The target was a putative bacterial pterin-4-alpha-carbinolamine dehydratase.

Target sequence: MSKLSESEVAELLTALTDWELDPESGAIVRHLEFPTFADAIQFVNRVAQDADDHDHHPDIDIRYRRLKVALISHDVGGLTKRDSRMARLIDEQVRRSGM

Starting antibody Fv, numbered sequentially along each chain: VH: EVQLVESGGGLVQPGGSLRLSCAASGFSLSSFDMHWVRQAPGKGLEWVAYISSDGSEKYYADSVKGRFTISADTSKNTAYLQMNSLRAEDTAVYYCARFPDWKYSPEDQTAYWGQGTLVTVSS VL: DIQMTQSPSSLSASVGDRVTITCRASQSIDWDLAWYQQKPGKAPKLLIYSGSFLASGVPSRFSGSRSGTDFTLTISSLQPEDFATYYCQQDDKFPWTFGQGTKVEIK

In silico complex, binder last:
Amino acid sequence: MSKLSESEVAELLTALTDWELDPESGAIVRHLEFPTFADAIQFVNRVAQDADDHDHHPDIDIRYRRLKVALISHDVGGLTKRDSRMARLIDEQVRRSGM
Amino acid sequence: EVQLVESGGGLVQPGGSLRLSCAASGFSLSSFDMHWVRQAPGKGLEWVAYISSDGSEKYYADSVKGRFTISADTSKNTAYLQMNSLRAEDTAVYYCARFPDWKYSPEDQTAYWGQGTLVTVSS
Amino acid sequence: DIQMTQSPSSLSASVGDRVTITCRASQSIDWDLAWYQQKPGKAPKLLIYSGSFLASGVPSRFSGSRSGTDFTLTISSLQPEDFATYYCQQDDKFPWTFGQGTKVEIK
Repeated sequence: MSKLSESEVAELLTALTDWELDPESGAIVRHLEFPTFADAIQFVNRVAQDADDHDHHPDIDIRYRRLKVALISHDVGGLTKRDSRMARLIDEQVRRSGM
Repeated sequence: EVQLVESGGGLVQPGGSLRLSCAASGFSLSSFDMHWVRQAPGKGLEWVAYISSDGSEKYYADSVKGRFTISADTSKNTAYLQMNSLRAEDTAVYYCARFPDWKYSPEDQTAYWGQGTLVTVSS
Repeated sequence: DIQMTQSPSSLSASVGDRVTITCRASQSIDWDLAWYQQKPGKAPKLLIYSGSFLASGVPSRFSGSRSGTDFTLTISSLQPEDFATYYCQQDDKFPWTFGQGTKVEIK
């Protein structure tokens, strides 16, 4: 899977308006907050299923009902189209959560 | 409303040439890659050609390489397929199409096809 | 070139049946697979893109899945309007290629 060029990353970030680039890690990141801790965990479980199905897993940091979700392709040290695909799956899960 | 309208099909003898046009409306060709796909009567779909939104990359099916040329004129918002050295097996309905792509916004993750234009290559 | 082998070539089913259509890629295409529906005399219509995303306006009875190089289109409860020919298409590498098609007939 090929690492995205700088121009391709720029296009990706334009397309994924709820995601931002972390310049230190090179990951794309989305921050989320849920009404309850249980809601956050249920969301994480739905994302986990998508991640296993697609063999591409985000880094997820859970602080009570707040999440930091990060995507990067560690095998290439940057972003790939798999990160874009997983970001879109996560965005769908956000919509399903009524957020 | 997005629309793609093909034109330029018709009857031509083997060895002849035709130029197909694909007039786009509702979006700019400068922002989206464009494709041609054909379908022989009673047969399946065959991808034919690709041009990137900036015109810098073009790809062709092996069956048409060296004979067909895809191009675009963004000032007319129109893509073209120049077909030379036509053969009987090129007989098909030719569609132009815009396909989804991982780099497009979520609202652009869809496909648009024209109505098709028939090319018949016959003696 | 990546060959897309679709099966079955045709099938007959009743309204309400669960229908599956399989498409096998000759090499890895990751999730870069679309499903199209085509009715006689019409241009194809996108159903599924990127292997599993449902296209806008497409009923939720359609779904796409993948196991390795095998992709499946599922219609959970066949409706009369689903009588059509279905094509898979890989968009991983040029030249893009379609499967041969599966004609779905209503009993």

All structures and changes in binding described here were predicted by computation, and none was measured.

## Variant 1: light-chain 50 and 53

In CDR-L2, light-chain Ser50 was changed to Asn and Phe53 to Ile. Ser50 had made a backbone hydrogen bond with target Arg85, while Phe53 had rested against Arg85, Arg88, Leu89 and Glu92. The predicted effect on binding was strongly negative, and the starting design was retained. No reliable pose emerged. Losing the broad aromatic face was a plausible cause, but this variant could not separate the two edits.

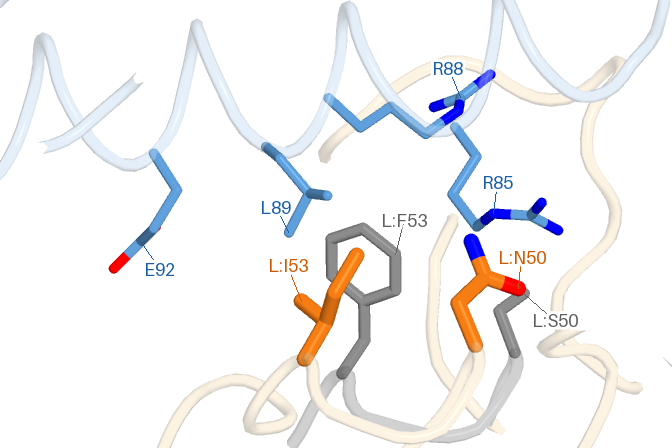
Light-chain Ser50 to Asn and Phe53 to Ile, with old side chains in gray, new ones in orange, and target Arg85, Arg88, Leu89 and Glu92 in blue. Each close-up shows one of several predicted models, with close polar atoms joined by dashes; the text follows the consensus of the predictions, so the two can differ.

## Variant 2: light-chain 50 and 51

Light-chain Ser50 was changed to Trp, and Gly51, which had only grazed target Arg85, to Ala. With these edits, the predicted affinity fell, and both were discarded. The complex could not be modelled with confidence. Each edit added bulk beside Arg85, so crowding may have been responsible.

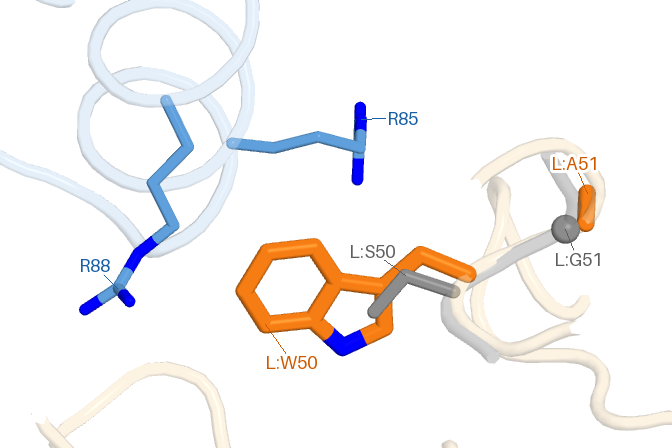
Light-chain Ser50 to Trp and Gly51 to Ala, with target Arg85 and Arg88.

## Variant 3: heavy-chain 103

Heavy-chain Lys103 in CDR-H3, in marginal contact with target Glu11, Ala15 and Arg88, was changed to Phe. The edit was predicted to be unfavorable for binding and was dropped. The ring lay against Glu8 and Glu11, but heavy-chain Trp102 lost contact with Glu8, and light-chain Ser50 and Ser52 lost their hydrogen bonds to Arg85. These acidic target residues probably suited a positive charge better than a nonpolar ring.

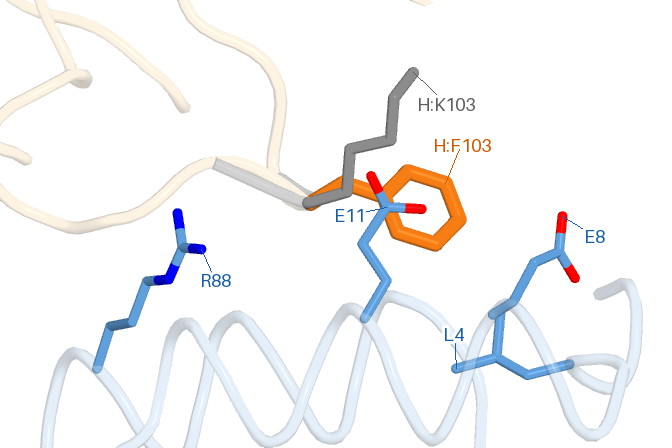
Heavy-chain Lys103 to Phe, with target Leu4, Glu8, Glu11 and Arg88.

## Variant 4: light-chain 31 and 52

Light-chain Trp31 in CDR-L1 was changed to Tyr, and Ser52 in CDR-L2 to Asp. Trp31 had lain against target His54 and Arg85, and Ser52 had hydrogen-bonded to Arg85. For predicted binding, the pair was essentially inconsequential, and it was not adopted. Tyr31 preserved the packing, while Asp52 formed a salt bridge with Arg85 and a hydrogen bond with His54. Light-chain Asp92, however, lost its salt bridge to Lys81, which may have offset the gains.

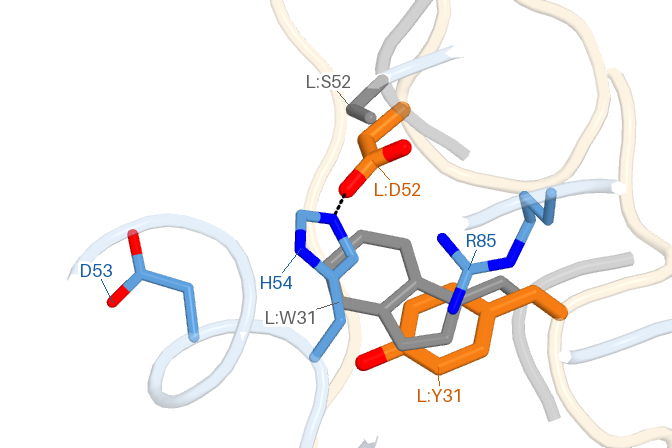
Light-chain Trp31 to Tyr and Ser52 to Asp, with target Asp53, His54 and Arg85.

## Variant 5: light-chain 30 and 50

Light-chain Asp30 in CDR-L1 and Ser50 were both changed to Lys. Asp30 had touched target Met1 and formed a salt bridge with Arg82, and Ser50 had bonded to Arg85. The computed effect on binding was sharply negative, so neither edit was kept. There was no dependable pose to inspect, but repulsion seemed likely, since both lysines were introduced opposite the basic patch of Lys81, Arg82 and Arg85.

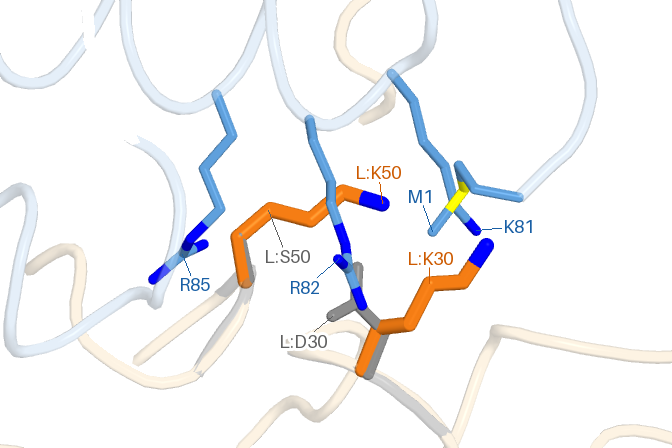
Light-chain Asp30 to Lys and Ser50 to Lys, laid onto the earlier design's pose, with target Met1, Lys81, Arg82 and Arg85.

## Variant 6: light-chain 50 and 51

Light-chain Ser50 was changed to Arg and Gly51 to Ser, both at sites adjoining target Arg85. With this pair, the modelled affinity fell steeply, and the starting design remained the best so far. The binding geometry was again uncertain. Asn, Trp, Lys and Arg at position 50 had all accompanied losses, suggesting limited room there, although each had come with a second edit.

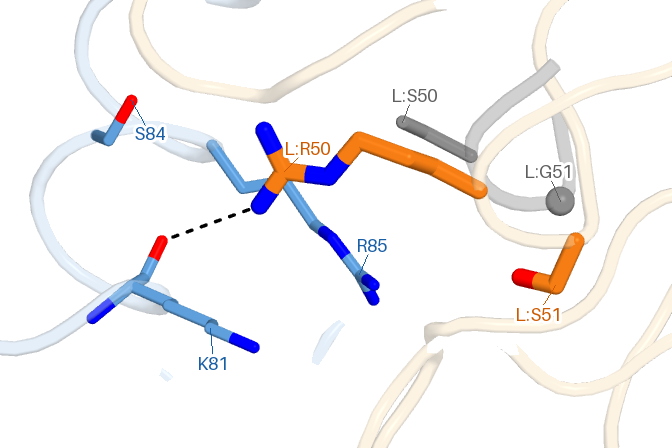
Light-chain Ser50 to Arg and Gly51 to Ser, with target Lys81, Ser84 and Arg85.

## Variant 7: heavy-chain 105

Heavy-chain Ser105 in CDR-H3, which had brushed target Ala15 and Arg88, was changed to Asp. This was highly unfavorable for predicted binding and was rejected. No trustworthy pose was obtained. A carboxylate is costly to withdraw from water, and the methyl group of Ala15 would presumably have offered it no compensation.

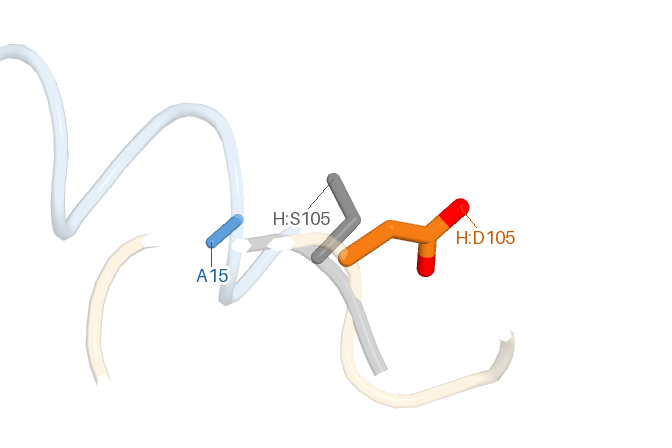
Heavy-chain Ser105 to Asp, with target Ala15.

## Variant 8: heavy-chain 53

Heavy-chain Ser53 in CDR-H2, which had no persistent contact with the target, was changed to Lys. For binding, the edit was predicted to be beneficial, and the variant became the best design so far. Lys53 formed a salt bridge with target Glu11, probably because its long, positive side chain spanned a gap that serine could not. Elsewhere, Arg85 exchanged its hydrogen bonds with light-chain Ser50 and Ser52 for a salt bridge with light-chain Asp30.

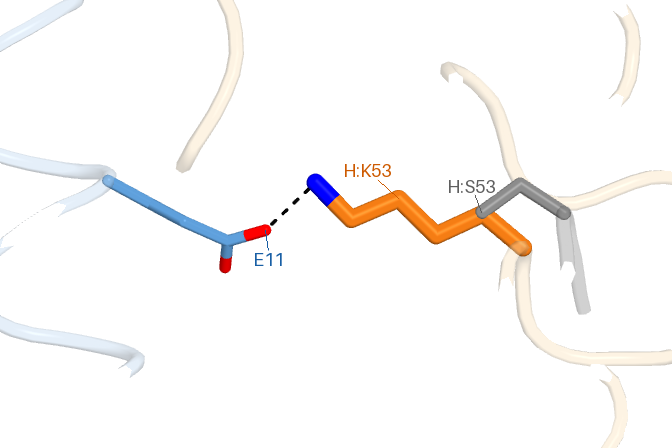
Heavy-chain Ser53 to Lys, with target Glu11.

## Variant 9: heavy-chain 103 and light-chain 31

Heavy-chain Lys103, now resting against target Glu11, was changed to Ser, and light-chain Trp31, which covered His54 and Arg85, to Asn. The predicted effect on binding was severely negative, and both edits were set aside. The variant yielded no credible pose. Shortening these side chains probably removed packing from both the acidic and the basic parts of the site, though the share of each edit was unknown.

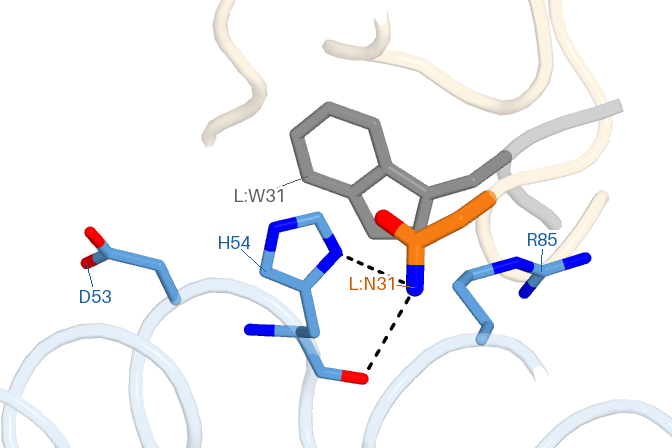
Light-chain Trp31 to Asn, with target Asp53, His54 and Arg85.

## Variant 10: heavy-chain 103

Heavy-chain Lys103, the neighbor of target Glu11, was changed to Ile. With this edit, the expected affinity declined, and lysine was retained. Ile103 made only glancing contact with Glu8, Glu11 and Leu12. Heavy-chain Tyr104 gained contact with Glu11 but lost its backbone hydrogen bond to Arg88, and Trp102 lost Glu8. A branched, uncharged residue apparently fitted this acidic surface poorly and unsettled the loop.

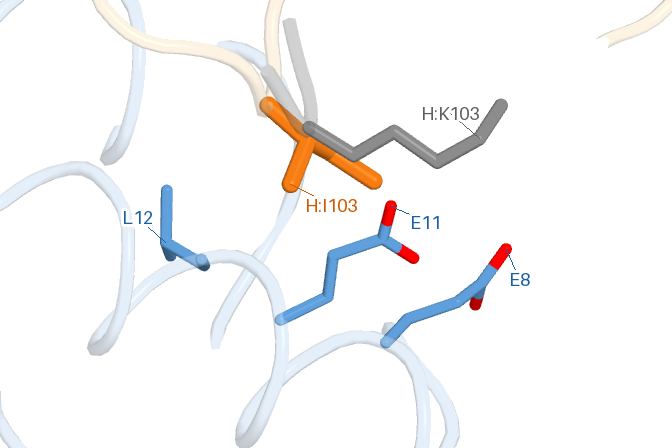
Heavy-chain Lys103 to Ile, with target Glu8, Glu11 and Leu12.

## Variant 11: light-chain 30

Light-chain Asp30, which touched target Met1 and formed salt bridges with Arg82 and Arg85, was changed to Glu. The edit was favorable for predicted binding and joined heavy-chain Lys53 in the best design so far. Glu30 kept Met1 and Arg82 but released Arg85, which regained its hydrogen bonds with light-chain Ser50 and Ser52. The extra methylene may have let the acid engage Arg82 without drawing Arg85 away from CDR-L2.

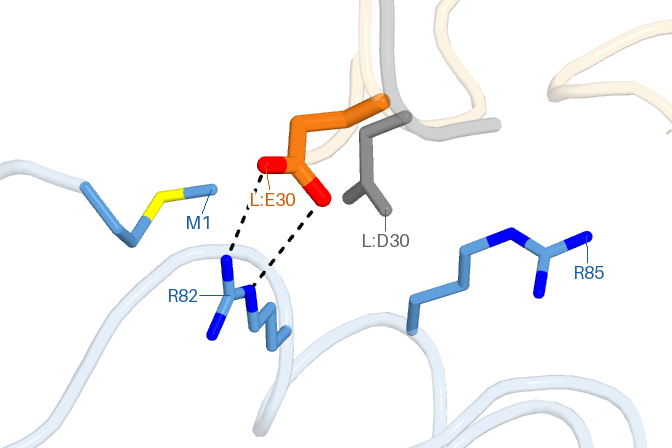
Light-chain Asp30 to Glu, with target Met1, Arg82 and Arg85.

## Variant 12: heavy-chain 110 and light-chain 30

Heavy-chain Thr110, a CDR-H3 residue without lasting target contact, was changed to Ile, and light-chain Glu30, beside Met1 and Arg82, was returned to Asp. For binding, the combination was predicted to be harmful, and it was not carried forward. Ile110 likewise made no steady contact. Asp30 again paired with both Arg82 and Arg85, and the serine hydrogen bonds to Arg85 disappeared. This mirrored the previous variant and implicated the reversion, although a contribution from Ile110 could not be excluded.

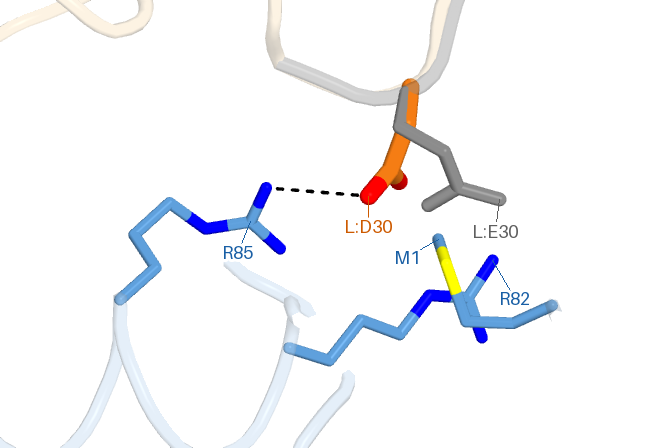
Light-chain Glu30 to Asp, with target Met1, Arg82 and Arg85.

## Variant 13: heavy-chain 103

Heavy-chain Lys103, still against target Glu11, was again changed to Ile, this time with light-chain Glu30 present. The modelled effect on binding was strongly negative, and the edit was discarded. Ile103 now lay against Lys81 and made a backbone hydrogen bond with Ser84, while heavy-chain Tyr104 met Glu8, Glu11 and Leu12. Trp102 lost Leu4, Leu12 and its bond to Arg88. Lysine thus seemed to help hold CDR-H3 in register, which the new contacts did not make up for.

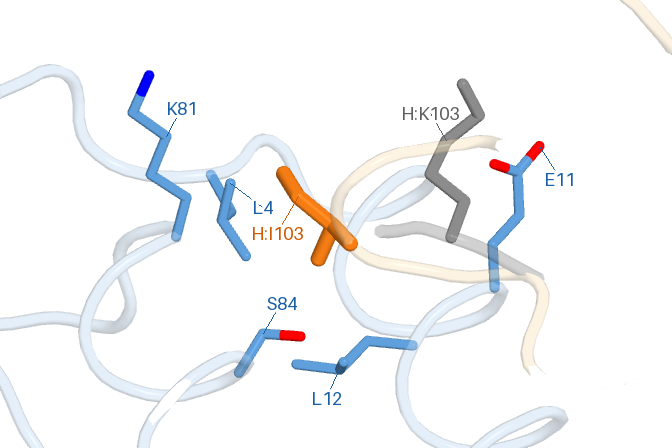
Heavy-chain Lys103 to Ile, with target Leu4, Glu11, Leu12, Lys81 and Ser84.

## Variant 14: heavy-chain 102

Heavy-chain Trp102 in CDR-H3 was changed to Leu. It had nestled among target Leu4, Glu8, Leu12 and Lys81, with a backbone hydrogen bond to Arg88. With leucine, the predicted affinity dropped markedly, so tryptophan stayed. Leu102 made backbone bonds with Ser84 and Arg88 but packed against Arg85 and Arg88 instead, and heavy-chain Lys103 moved from Glu11 to Leu4 and Glu8. Leucine was probably too small to fill the space occupied by the indole.

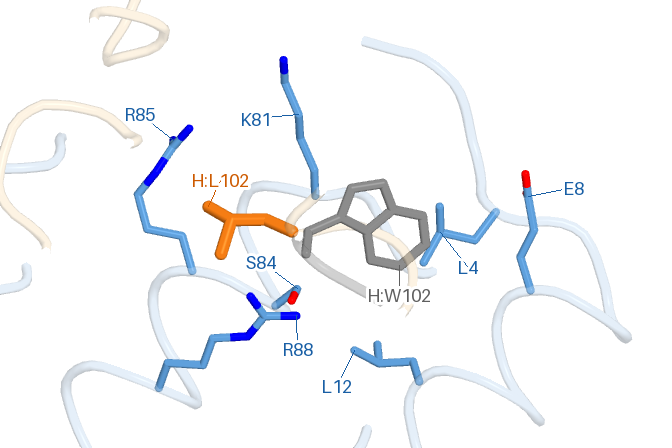
Heavy-chain Trp102 to Leu, with target Leu4, Glu8, Leu12, Lys81, Ser84, Arg85 and Arg88.

## Variant 15: light-chain 31 and 52

Light-chain Trp31 to Tyr and Ser52 to Asp were revisited in the best design so far, where Trp31 covered target His54 and Arg85 and Ser52 bonded to Arg85. The pair was computed to be unfavorable for binding and was left out. Tyr31 maintained the packing, and Asp52 again formed a hydrogen bond with His54 and a salt bridge with Arg85. These contacts did not explain why a previously neutral pair now carried a cost.

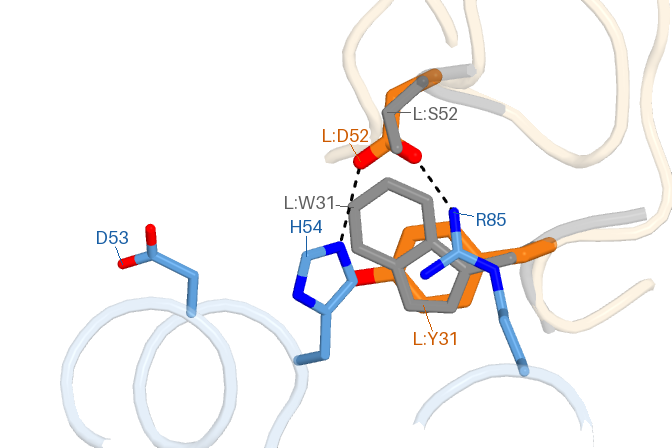
Light-chain Trp31 to Tyr and Ser52 to Asp, with target Asp53, His54 and Arg85.

## Variant 16: light-chain 53

Light-chain Phe53, lying across target Arg85, Arg88 and Leu89, was changed to Ile on its own. For predicted binding, this was very harmful, and phenylalanine was kept. Ile53 retained only Leu89. Hydrophobicity alone therefore appeared insufficient, probably because a flat ring can lie along arginine side chains as a branched aliphatic group cannot. This edit could also have accounted for much of the loss in variant 1.

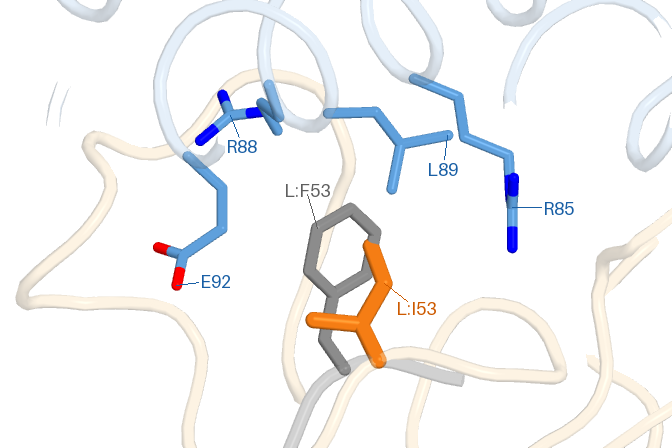
Light-chain Phe53 to Ile, with target Arg85, Arg88, Leu89 and Glu92.

## Variant 17: heavy-chain 33 and 105

Heavy-chain Asp33 in CDR-H1 was changed to Asn, and Ser105 to Pro. Asp33 had no stable target contact, and Ser105 only skimmed Ala15 and Arg88. The predicted effect on binding was positive, and both edits entered the best design so far. Pro105 settled against Ala15, while Asn33 remained without a steady partner. Proline may have supplied a compact nonpolar surface and stiffened the loop, but removing the charge at position 33 could also have helped.

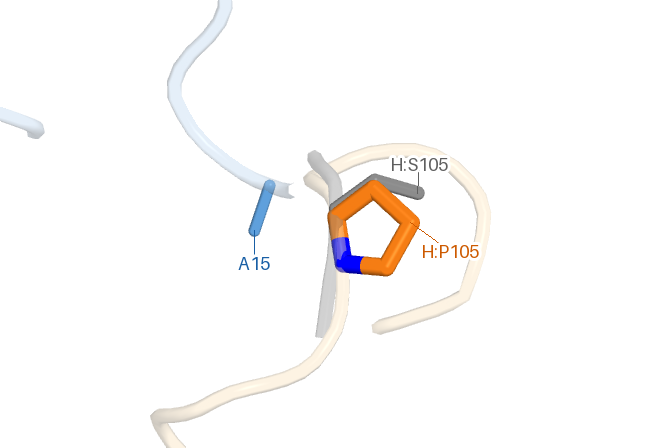
Heavy-chain Ser105 to Pro, with target Ala15.

## Variant 18: heavy-chain 105

Heavy-chain Pro105, seated against target Ala15, was changed to Ile. With this edit, the computed affinity fell substantially, and proline was retained. Ile105 scarcely reached Ala15 and Arg88. Heavy-chain Trp102 lost Glu8 and its backbone bond to Arg88, and Lys103 switched from Glu11 to Glu8. Together with the aspartate result, this suggested that the position depended on compactness and loop shape more than on hydrophobicity.

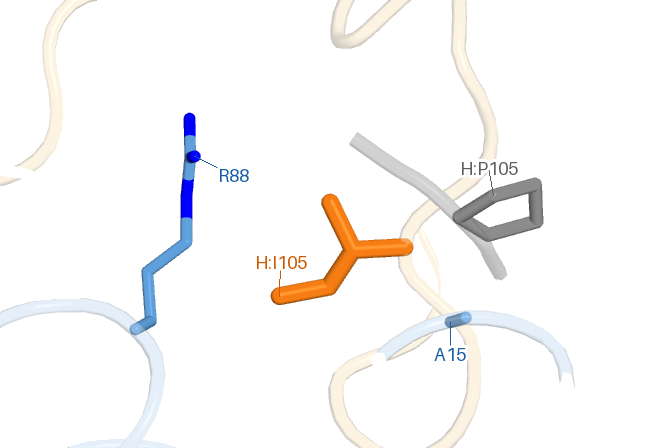
Heavy-chain Pro105 to Ile, with target Ala15 and Arg88.

## The final design and the target's preferences

The best design overall was variant 17, which carried heavy-chain Asp33 to Asn, Ser53 to Lys and Ser105 to Pro, together with light-chain Asp30 to Glu. It was predicted to bind far better than the starting design, and its interface was modelled with confidence.

Final sequence: VH: EVQLVESGGGLVQPGGSLRLSCAASGFSLSSFNMHWVRQAPGKGLEWVAYISKDGSEKYYADSVKGRFTISADTSKNTAYLQMNSLRAEDTAVYYCARFPDWKYPPEDQTAYWGQGTLVTVSS VL: DIQMTQSPSSLSASVGDRVTITCRASQSIEWDLAWYQQKPGKAPKLLIYSGSFLASGVPSRFSGSRSGTDFTLTISSLQPEDFATYYCQQDDKFPWTFGQGTKVEIK

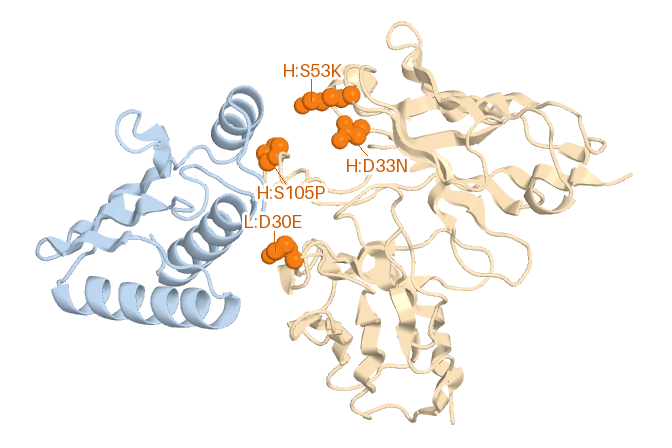
The whole final complex, with the target in pale blue, the binder in pale orange, and side chains that differ from the start as orange spheres.

On this largely helical site, the predictions favored charges matched to each side. Target Glu11 was served by lysines at heavy-chain 53 and 103, both of which formed salt bridges with it in the final model. The basic side suited acids, with light-chain Glu30, preferred over Asp, at Arg82 and light-chain Asp32 at Lys81.

The predictions also favored large aromatics at the main packing positions: heavy-chain Trp102 among Leu4, Glu8, Leu12 and Lys81, light-chain Phe53 across Arg85, Arg88, Leu89 and Glu92, and light-chain Trp31 over His54 and Arg85. Around them, the best design kept small serines at light-chain 50 and 52 bonded to Arg85, backbone bonds from heavy-chain Trp102 and Tyr104 to Arg88, and a compact proline at heavy-chain 105 against Ala15.

They disfavored aliphatic replacements for heavy-chain Trp102 or light-chain Phe53, uncharged residues at heavy-chain 103, and Asp or Ile at heavy-chain 105. On the evidence of paired edits only, they also weighed against larger residues at light-chain 50 and positive charges facing the basic patch.